User: How does this starting antibody Fv sit on its target, the cation efflux protein cytoplasmic domain-containing protein from the TACK group?

Target: MIKVLESTLASVDGVKGIHNLRIRQAGKKIFADVHLEVDRKLTVKEAHSICDEAERRLKQKLSNVDIVIHIEPEGEEQSQYV

Starting design: VH: QVQLQESGPGLVKPSETLSLTCTVSGGSDSSSYYQAGWIRQPPGKGLEWIGSIDSSGSTLYNPSLKSRVTISVDTSKNQFSLKMNSMTAADTAVYYCARDRGFRYDSGSGWALLWFQYWGQGTLVTVSS VL: QSALTQPPSVSGAPGQRVAISCTGSSANIGDGNAVHWYQQLPRTAPKLLIYGDDNRASGVPDRFSGSQSGTSASLVITGLQPEDEADYFCQSWDDSLRAIVFGTGTKVTVL

The predicted pose of the binder on its target:
């Protein structure tokens, strides 16, 4: 499952990398949490579009999943979620 | 557009060391992390993976070649290189460099997911016998 | 010895469907490792065609499709065109070897 999620995210234009991928299963429901790395010079609109495409492709691969995506600039050593 | 070009000698004497360099040019996608590799193809035959390196310098080698292969990277020059010791006639092949799109995988899983997005044109290396 | 086996050749008439198998084992495709596909036109470098089993690379026509089941993968070309005449290679990861492995290659001939 992790390999499928990582391969899928690697297919999304504008995603430079990922980290802190966590997967939990409760019955038939899958919960995924991931940090997407993008170009730090993107506008909010551009970053949102990348996030939407990533979520769309993940849901196509895993029809019963709740996904939380945290967008971060590439090269951040520590992310602050505000 | 990302382009790769192999450079090095086209002729190597038996028992000597092959040294090839791949220069990466073009493209506006400046990902700080990438994975690259060397693949060879004997004339009229299939593809054989030699080994890979990431932009941090971590390496992985084909077990059948590992004892005589060294791959290195110089990110400041956009180059990575191959050294292969003890060349024989069986090593005559077209040598390709190749690279991923520039993607940082979560720790511990990147090599198994690697595909080669960009390829050089290849350079024929003949080992004289 | 190759860890991934492909038929040496397949052929079809223009407009037809051809399928190329990539047969692996429990150590590679059967261990859940993705399959990637490359097209190699005569006297050129390989070019990425399909990655992650079924994702088309940028610019690849949708008549190319990939799939995986069990220990094997398949590349299907529908609406076969003369320019599809090439060699095709699959690639996967082998957990036993801890190595990237390529298939034996398939020559597609357009009749």
């Amino acid at each position: 499952m992790i390999k499928v999620l990582e391969s899928t995210l690697a297919s999304v234009d504008g995603v430079k990398g990922i980290h802190n991928l966590r997967i939990r299963q409760a019955g038939k429901k899958i919960f995924a949490d991931v940090h997407l790395e993008v170009d730090r010079k993107l506008t909010v609109k551009e970053a949102h579009s990348i996030c939407d495409e990533a979520e769309r492709r993940l849901k196509q691969k895993l029809s019963n999943v709740d996904i939380v995506i945290h967008i971060e600039p590439e090269g951040e050593e520590q992310s602050q979620y505000v | 557009q990302v382009q790769l070009q192999e450079s090095g000698p086209g002729l190597v004497k038996p028992s000597e060391t092959l040294s090839l360099t791949c220069t990466v040019s073009g493209g506006s996608d400046s990902s700080s992390y990438y994975q690259a590799g060397w693949i060879r193809q004997p004339p009229g035959k299939g593809l054989e993976w030699i080994g890979s390196i990431d932009s941090s310098g971590s390496t992985l080698y084909n077990p059948s070649l590992k004892s005589r292969v060294t791959i290195s990277v110089d990110t400041s020059k956009n180059q990575f290189s191959l050294k292969m010791n003890s060349m024989t006639a069986a090593d005559t092949a077209v040598y390709y460099c190749a690279r991923d799109r520039g993607f940082r995988y979560d720790s511990g899983s990147g090599w198994a997911l690697l595909w080669f997005q960009y390829w050089g044109q290849g350079t024929l290396v003949t080992v004289s016998s | 010895q190759s860890a991934l086996t492909q038929p040496p050749s397949v052929s079809g008439a223009p407009g037809q469907r051809v399928a190329i198998s990539c047969t692996g084992s429990s150590a590679n495709i059967g261990d859940g490792n993705a399959v990637h596909w490359y097209q190699q036109l005569p006297r050129t470098a390989p070019k990425l065609l399909i990655y992650g089993d079924d994702n088309r690379a940028s610019g690849v026509p949708d008549r190319f499709s990939g799939s995986q089941s069990g220990t094997s993968a398949s590349l299907v070309i529908t609406g076969l065109q003369p320019e599809d005449e090439a060699d095709y290679f699959c690639q996967s990861w082998d957990d036993s070897l801890r190595a990237i492995v390529f298939g034996t290659g398939t020559k597609v001939t357009v009749l």

Expert: Heavy-chain CDR-H3 lies along the target helix carrying Glu6 and Ala10 and pairs with the strand at Lys16 and Ile18. The light chain meets target Lys3, Ser11 and Lys61. All structures and binding effects here are computed predictions, not measurements. Numbering is sequential along each chain.

User: What does heavy-chain p.Asp106Gln do?

Expert: Predicted binding is stronger. This CDR-H3 residue keeps its hydrogen bond to the target Leu21 backbone, adds one to the Asn20 backbone, and packs against Glu6, Ile18 and Leu21 instead of His19. Heavy-chain Ser109 loses its bond to Glu6, but a longer, neutral side chain probably suits this acidic neighbor. The design becomes the incumbent.

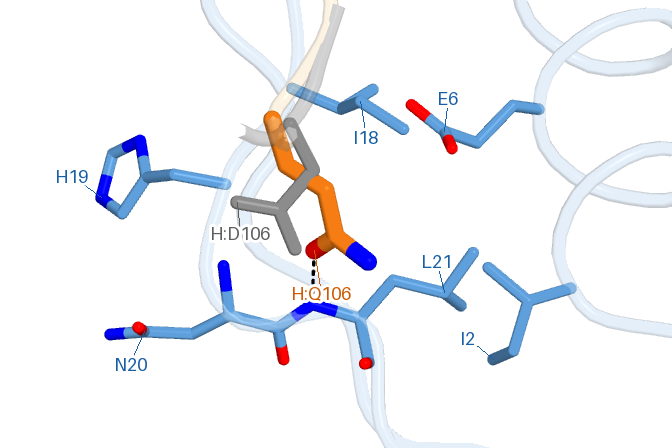
Heavy-chain p.Asp106Gln near target Glu6, Ile18, Asn20 and Leu21, with the old side chain gray, the new orange and target residues blue. Each close-up shows one of several predicted models, with close polar atoms joined by dashes; the text follows the consensus of the predictions, so the two can differ.

User: And heavy-chain p.Phe103Met/p.Ala112Tyr?

Expert: The pair is superior by the score and carries forward. Met103 covers less than the ring did, keeping target Ala10, Val15, Lys16 and Ile18. Where alanine made no steady contact, Tyr112 lies against target Lys3 and Glu6 and hydrogen-bonds to Glu6. Gln106 trades its Glu6 contacts for backbone pairing with Ile18. Neither mutation can be credited separately.

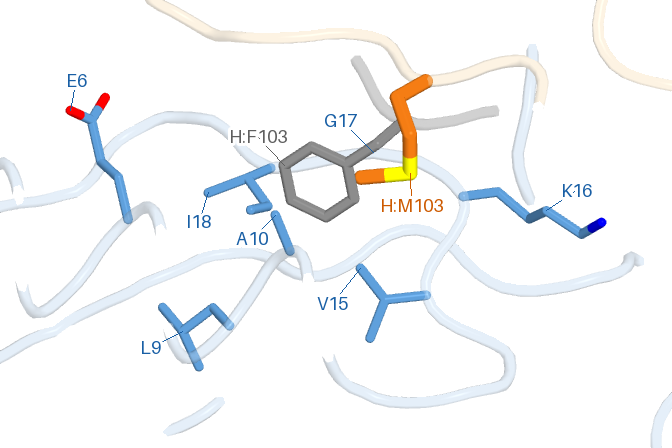
Heavy-chain p.Phe103Met near target Leu9, Ala10, Val15, Lys16 and Ile18.

User: What about light-chain p.Asn55Phe?

Expert: It strengthens predicted binding and joins the incumbent. This CDR-L2 asparagine hydrogen-bonded to target Arg57; phenylalanine packs against Ser11, Val12 and Arg57, while light-chain Asp54 gains a salt bridge to that arginine. The ring probably supplies useful nonpolar cover.

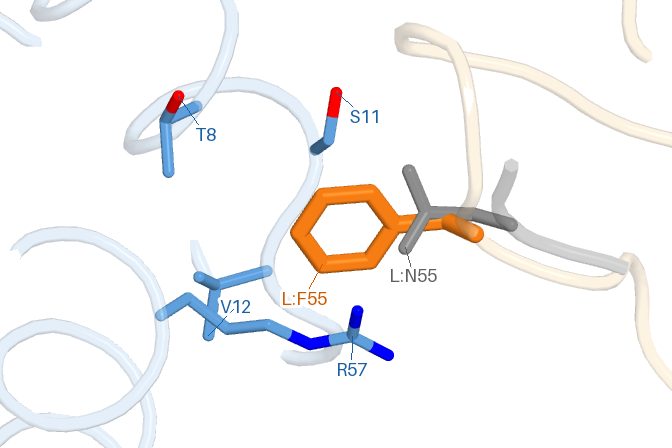
Light-chain p.Asn55Phe beside target Ser11, Val12 and Arg57.

User: How does light-chain p.Asp53Asn/p.Asp54Glu fare?

Expert: It is far inferior by the score. The aspartates formed salt bridges with target Lys61 and Arg57, respectively. Neutral Asn53 has no steady contact, and Glu54 switches to Lys61. Leaving Arg57 without its acidic partner may contribute, as may Phe55 slipping off target Val12.

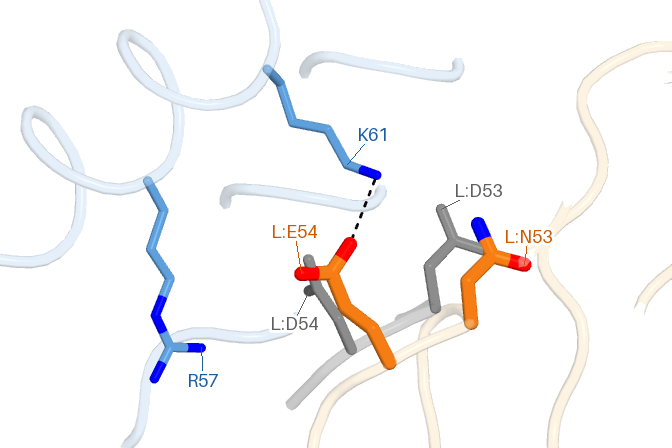
Light-chain p.Asp53Asn/p.Asp54Glu near target Arg57 and Lys61.

User: What happens with light-chain p.Asp53Trp?

Expert: Predicted binding is about unchanged, so the incumbent stays. Tryptophan replaces the salt bridge to target Lys61 with packing against Val4, Ser7 and Lys61, and light-chain Asp54 picks up that lysine. These gains plausibly offset the loss.

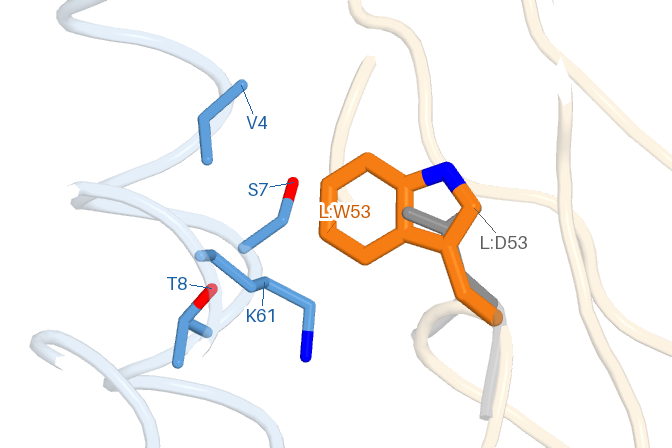
Light-chain p.Asp53Trp near target Val4, Ser7 and Lys61.

User: And light-chain p.Tyr51Ser?

Expert: Predicted binding weakens. This framework tyrosine rests on target Ser11 and hydrogen-bonds to its backbone. Serine only grazes it, apparently too short for either job.

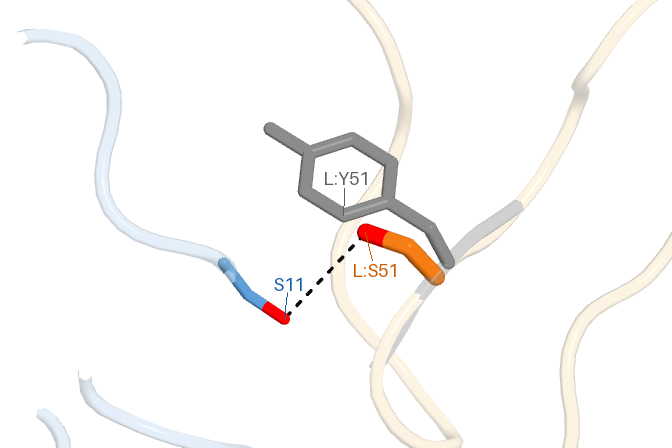
Light-chain p.Tyr51Ser opposite target Ser11.

User: What does light-chain p.Asp54Glu do alone?

Expert: The design is inferior by the score. The longer acid leaves target Arg57 for a salt bridge with Lys61 and a hydrogen bond to Gln60, and Phe55 again loses Val12. Reach seems to matter as well as charge. The earlier pair fell further, suggesting that Asn53 added its own cost there.

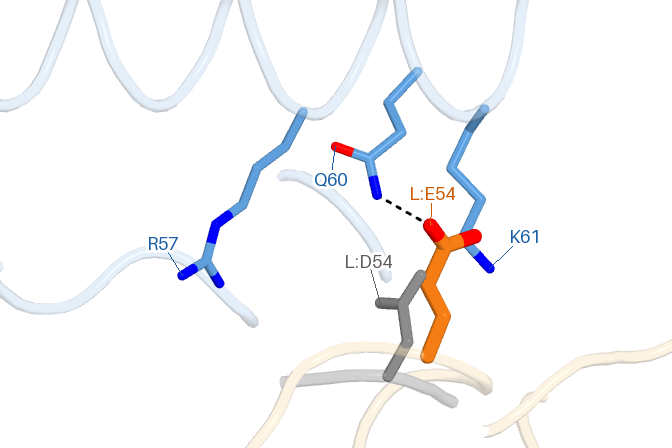
Light-chain p.Asp54Glu near target Arg57, Gln60 and Lys61.

User: How about heavy-chain p.Arg101Leu/p.Tyr105Phe?

Expert: Predicted binding is much weaker. Arg101 in CDR-H3 hydrogen-bonds to the backbone of target Ala10, Val12 and Val15; leucine makes no steady contact. Phe105 packs against target Ile18, which tyrosine only brushed. The lost bonds are the likelier cause, though this pair cannot establish that.

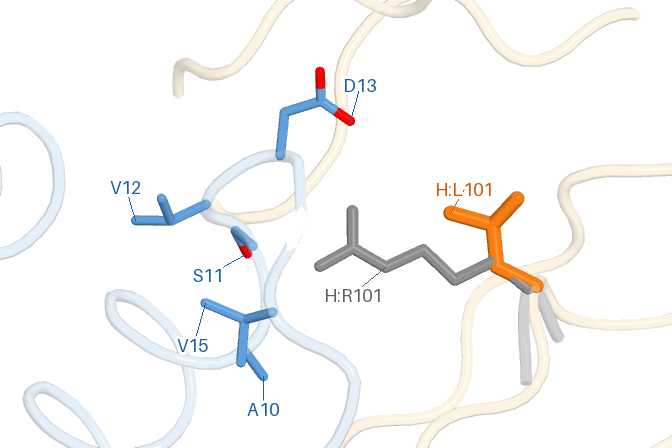
Heavy-chain p.Arg101Leu near target Ala10, Val12 and Val15.

User: What comes of light-chain p.Gly32Trp?

Expert: By the score, it is far inferior. This CDR-L1 glycine skims target Lys3 and Val4, and tryptophan only skims Lys3. The pose shifts: light-chain Asp31 and Asn33 release Lys3, and Asp54 moves from Arg57 to Lys61. The bulky ring probably cannot fit the original arrangement.

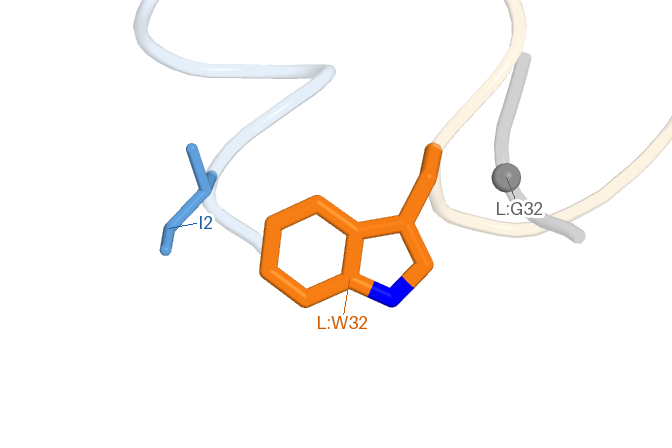
Light-chain p.Gly32Trp near target Ile2, with the old binder overlaid on the new pose.

User: And light-chain p.Ala34Thr?

Expert: Predicted binding is weaker. Either residue at this CDR-L1 position makes only glancing contact with target Ser7, and no contact is lost elsewhere, so the contacts do not explain the drop.

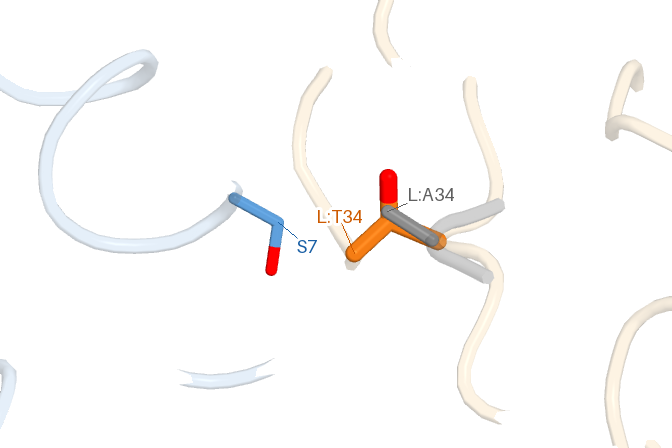
Light-chain p.Ala34Thr beside target Ser7.

User: How does heavy-chain p.Arg101Met compare?

Expert: It scores as inferior to the incumbent. Methionine is long and flexible but cannot donate arginine's hydrogen bonds to the target Ala10, Val12 and Val15 backbone, and it finds no steady contact. Length alone seems insufficient.

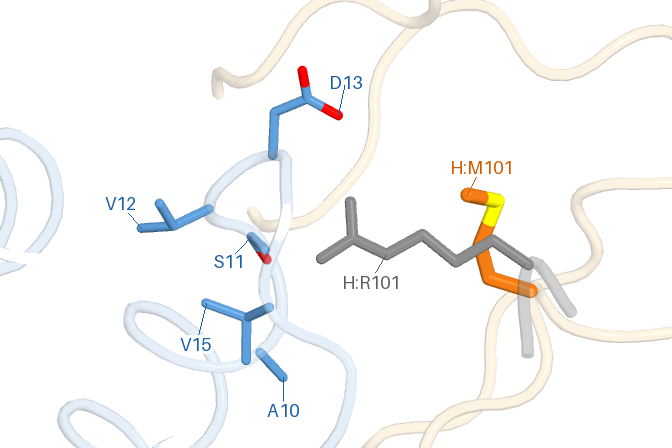
Heavy-chain p.Arg101Met near target Ala10, Val12 and Val15.

User: What about heavy-chain p.Ser31Thr/p.Arg104Thr?

Expert: Together they weaken predicted binding. In CDR-H1, Thr31 loses serine's faint contact with target Glu74. In CDR-H3, Thr104 preserves backbone pairing with target Lys16 and Ile18 but lacks arginine's salt bridge to Glu37. That loss is a plausible cause, though neither mutation is isolated.

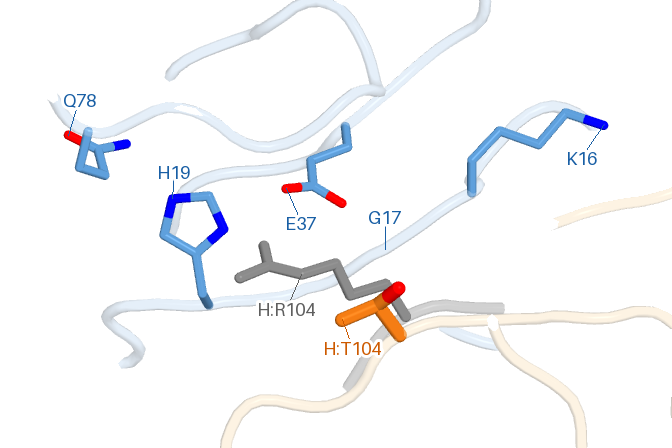
Heavy-chain p.Arg104Thr near target Lys16, His19 and Glu37.

User: And heavy-chain p.Arg101Leu alone?

Expert: It is far inferior by the score. The bonds to the target Ala10, Val12 and Val15 backbone again vanish without replacement, so leucine suffices for a large drop without Phe105. The contacts do not show why it fares worse than methionine.

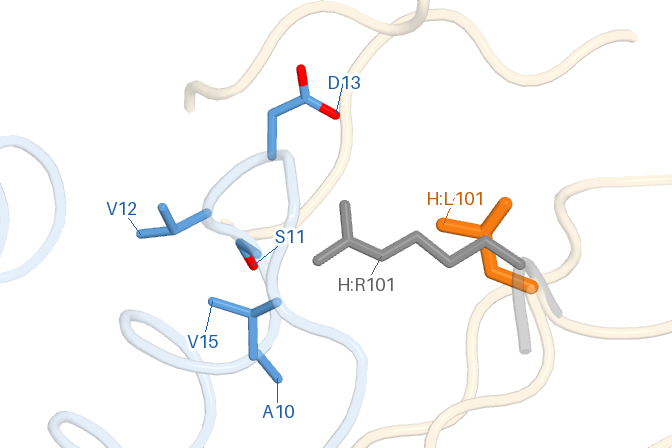
Heavy-chain p.Arg101Leu opposite target Ala10, Val12 and Val15.

User: What does heavy-chain p.Gly102Asp do?

Expert: Predicted binding becomes much weaker. Both residues merely brush target Lys16, but neighboring heavy-chain Arg101 loses its bond to the Val12 backbone. Glycine may permit a loop shape that positions the arginine, or the added acid may distract it.

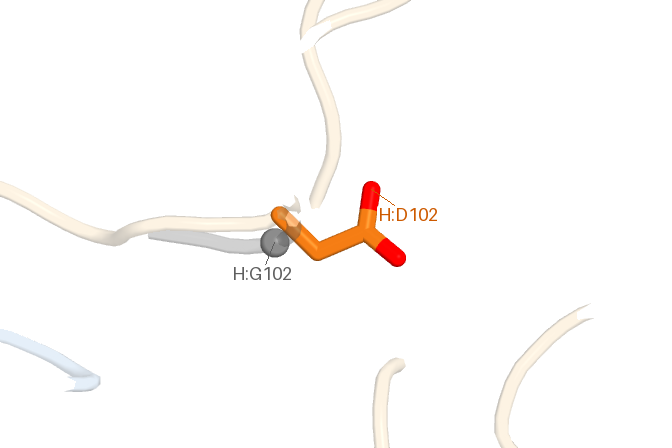
Heavy-chain p.Gly102Asp, with no target residue near enough to draw.

User: How does light-chain p.Phe55Tyr fare?

Expert: The design is inferior by the score. Tyrosine keeps target Ser11 and Arg57 but exchanges Val12 for Lys61, and light-chain Asp54 also leaves Arg57 for Lys61. The hydroxyl may keep the ring from settling against nonpolar Val12.

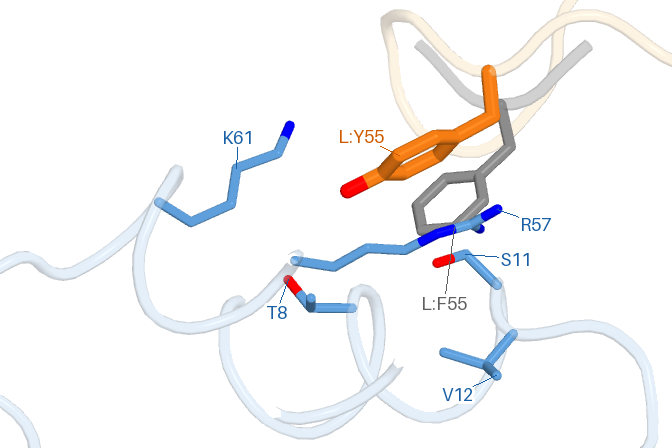
Light-chain p.Phe55Tyr near target Ser11, Val12, Arg57 and Lys61.

User: Which design is best overall?

Expert: The incumbent combines heavy-chain p.Phe103Met/p.Asp106Gln/p.Ala112Tyr with light-chain p.Asn55Phe. Its predicted binding is much stronger than the starting design's, and its interface is modelled with confidence.

Final design: VH: QVQLQESGPGLVKPSETLSLTCTVSGGSDSSSYYQAGWIRQPPGKGLEWIGSIDSSGSTLYNPSLKSRVTISVDTSKNQFSLKMNSMTAADTAVYYCARDRGMRYQSGSGWYLLWFQYWGQGTLVTVSS VL: QSALTQPPSVSGAPGQRVAISCTGSSANIGDGNAVHWYQQLPRTAPKLLIYGDDFRASGVPDRFSGSQSGTSASLVITGLQPEDEADYFCQSWDDSLRAIVFGTGTKVTVL

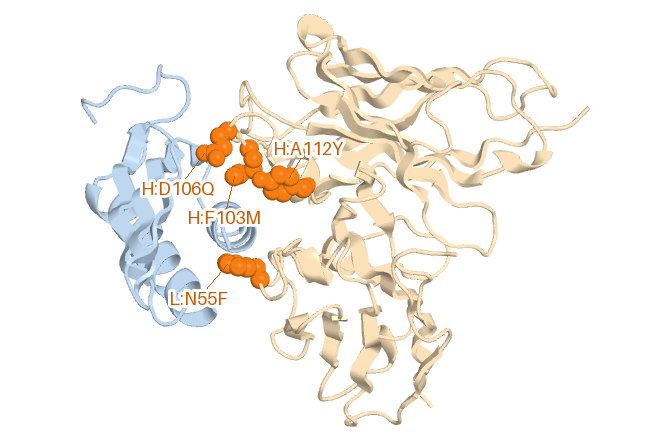
The final complex, with the target pale blue, the binder pale orange and the mutated side chains as orange spheres.

User: What does this target want from a binder?

Expert: In the heavy chain, the predictions favor Arg101 donating hydrogen bonds to the target backbone at Ala10, Val12 and Val15, with glycine at 102. They favor neutral Gln106 along target Ile18 to Leu21. With less certainty about each one's share, they support Arg104 at target Glu37, Met103 over Ala10 and Val15, and Tyr112 against Lys3 and Glu6.

In the light chain, they favor aromatic cover of target Ser11 and Val12 by Tyr51 and Phe55, and the short acid Asp54 at target Arg57. Position 53 accepts aspartate or tryptophan beside target Lys61. Small Gly32 and Ala34 are preferred near Asp31 and Asn33, which hold target Lys3.

They argue against nonpolar replacements for heavy-chain Arg101, an acid at heavy-chain 102, and, in the light chain, bulk at 32, shrinking 51, lengthening 54 or adding a hydroxyl to the ring at 55.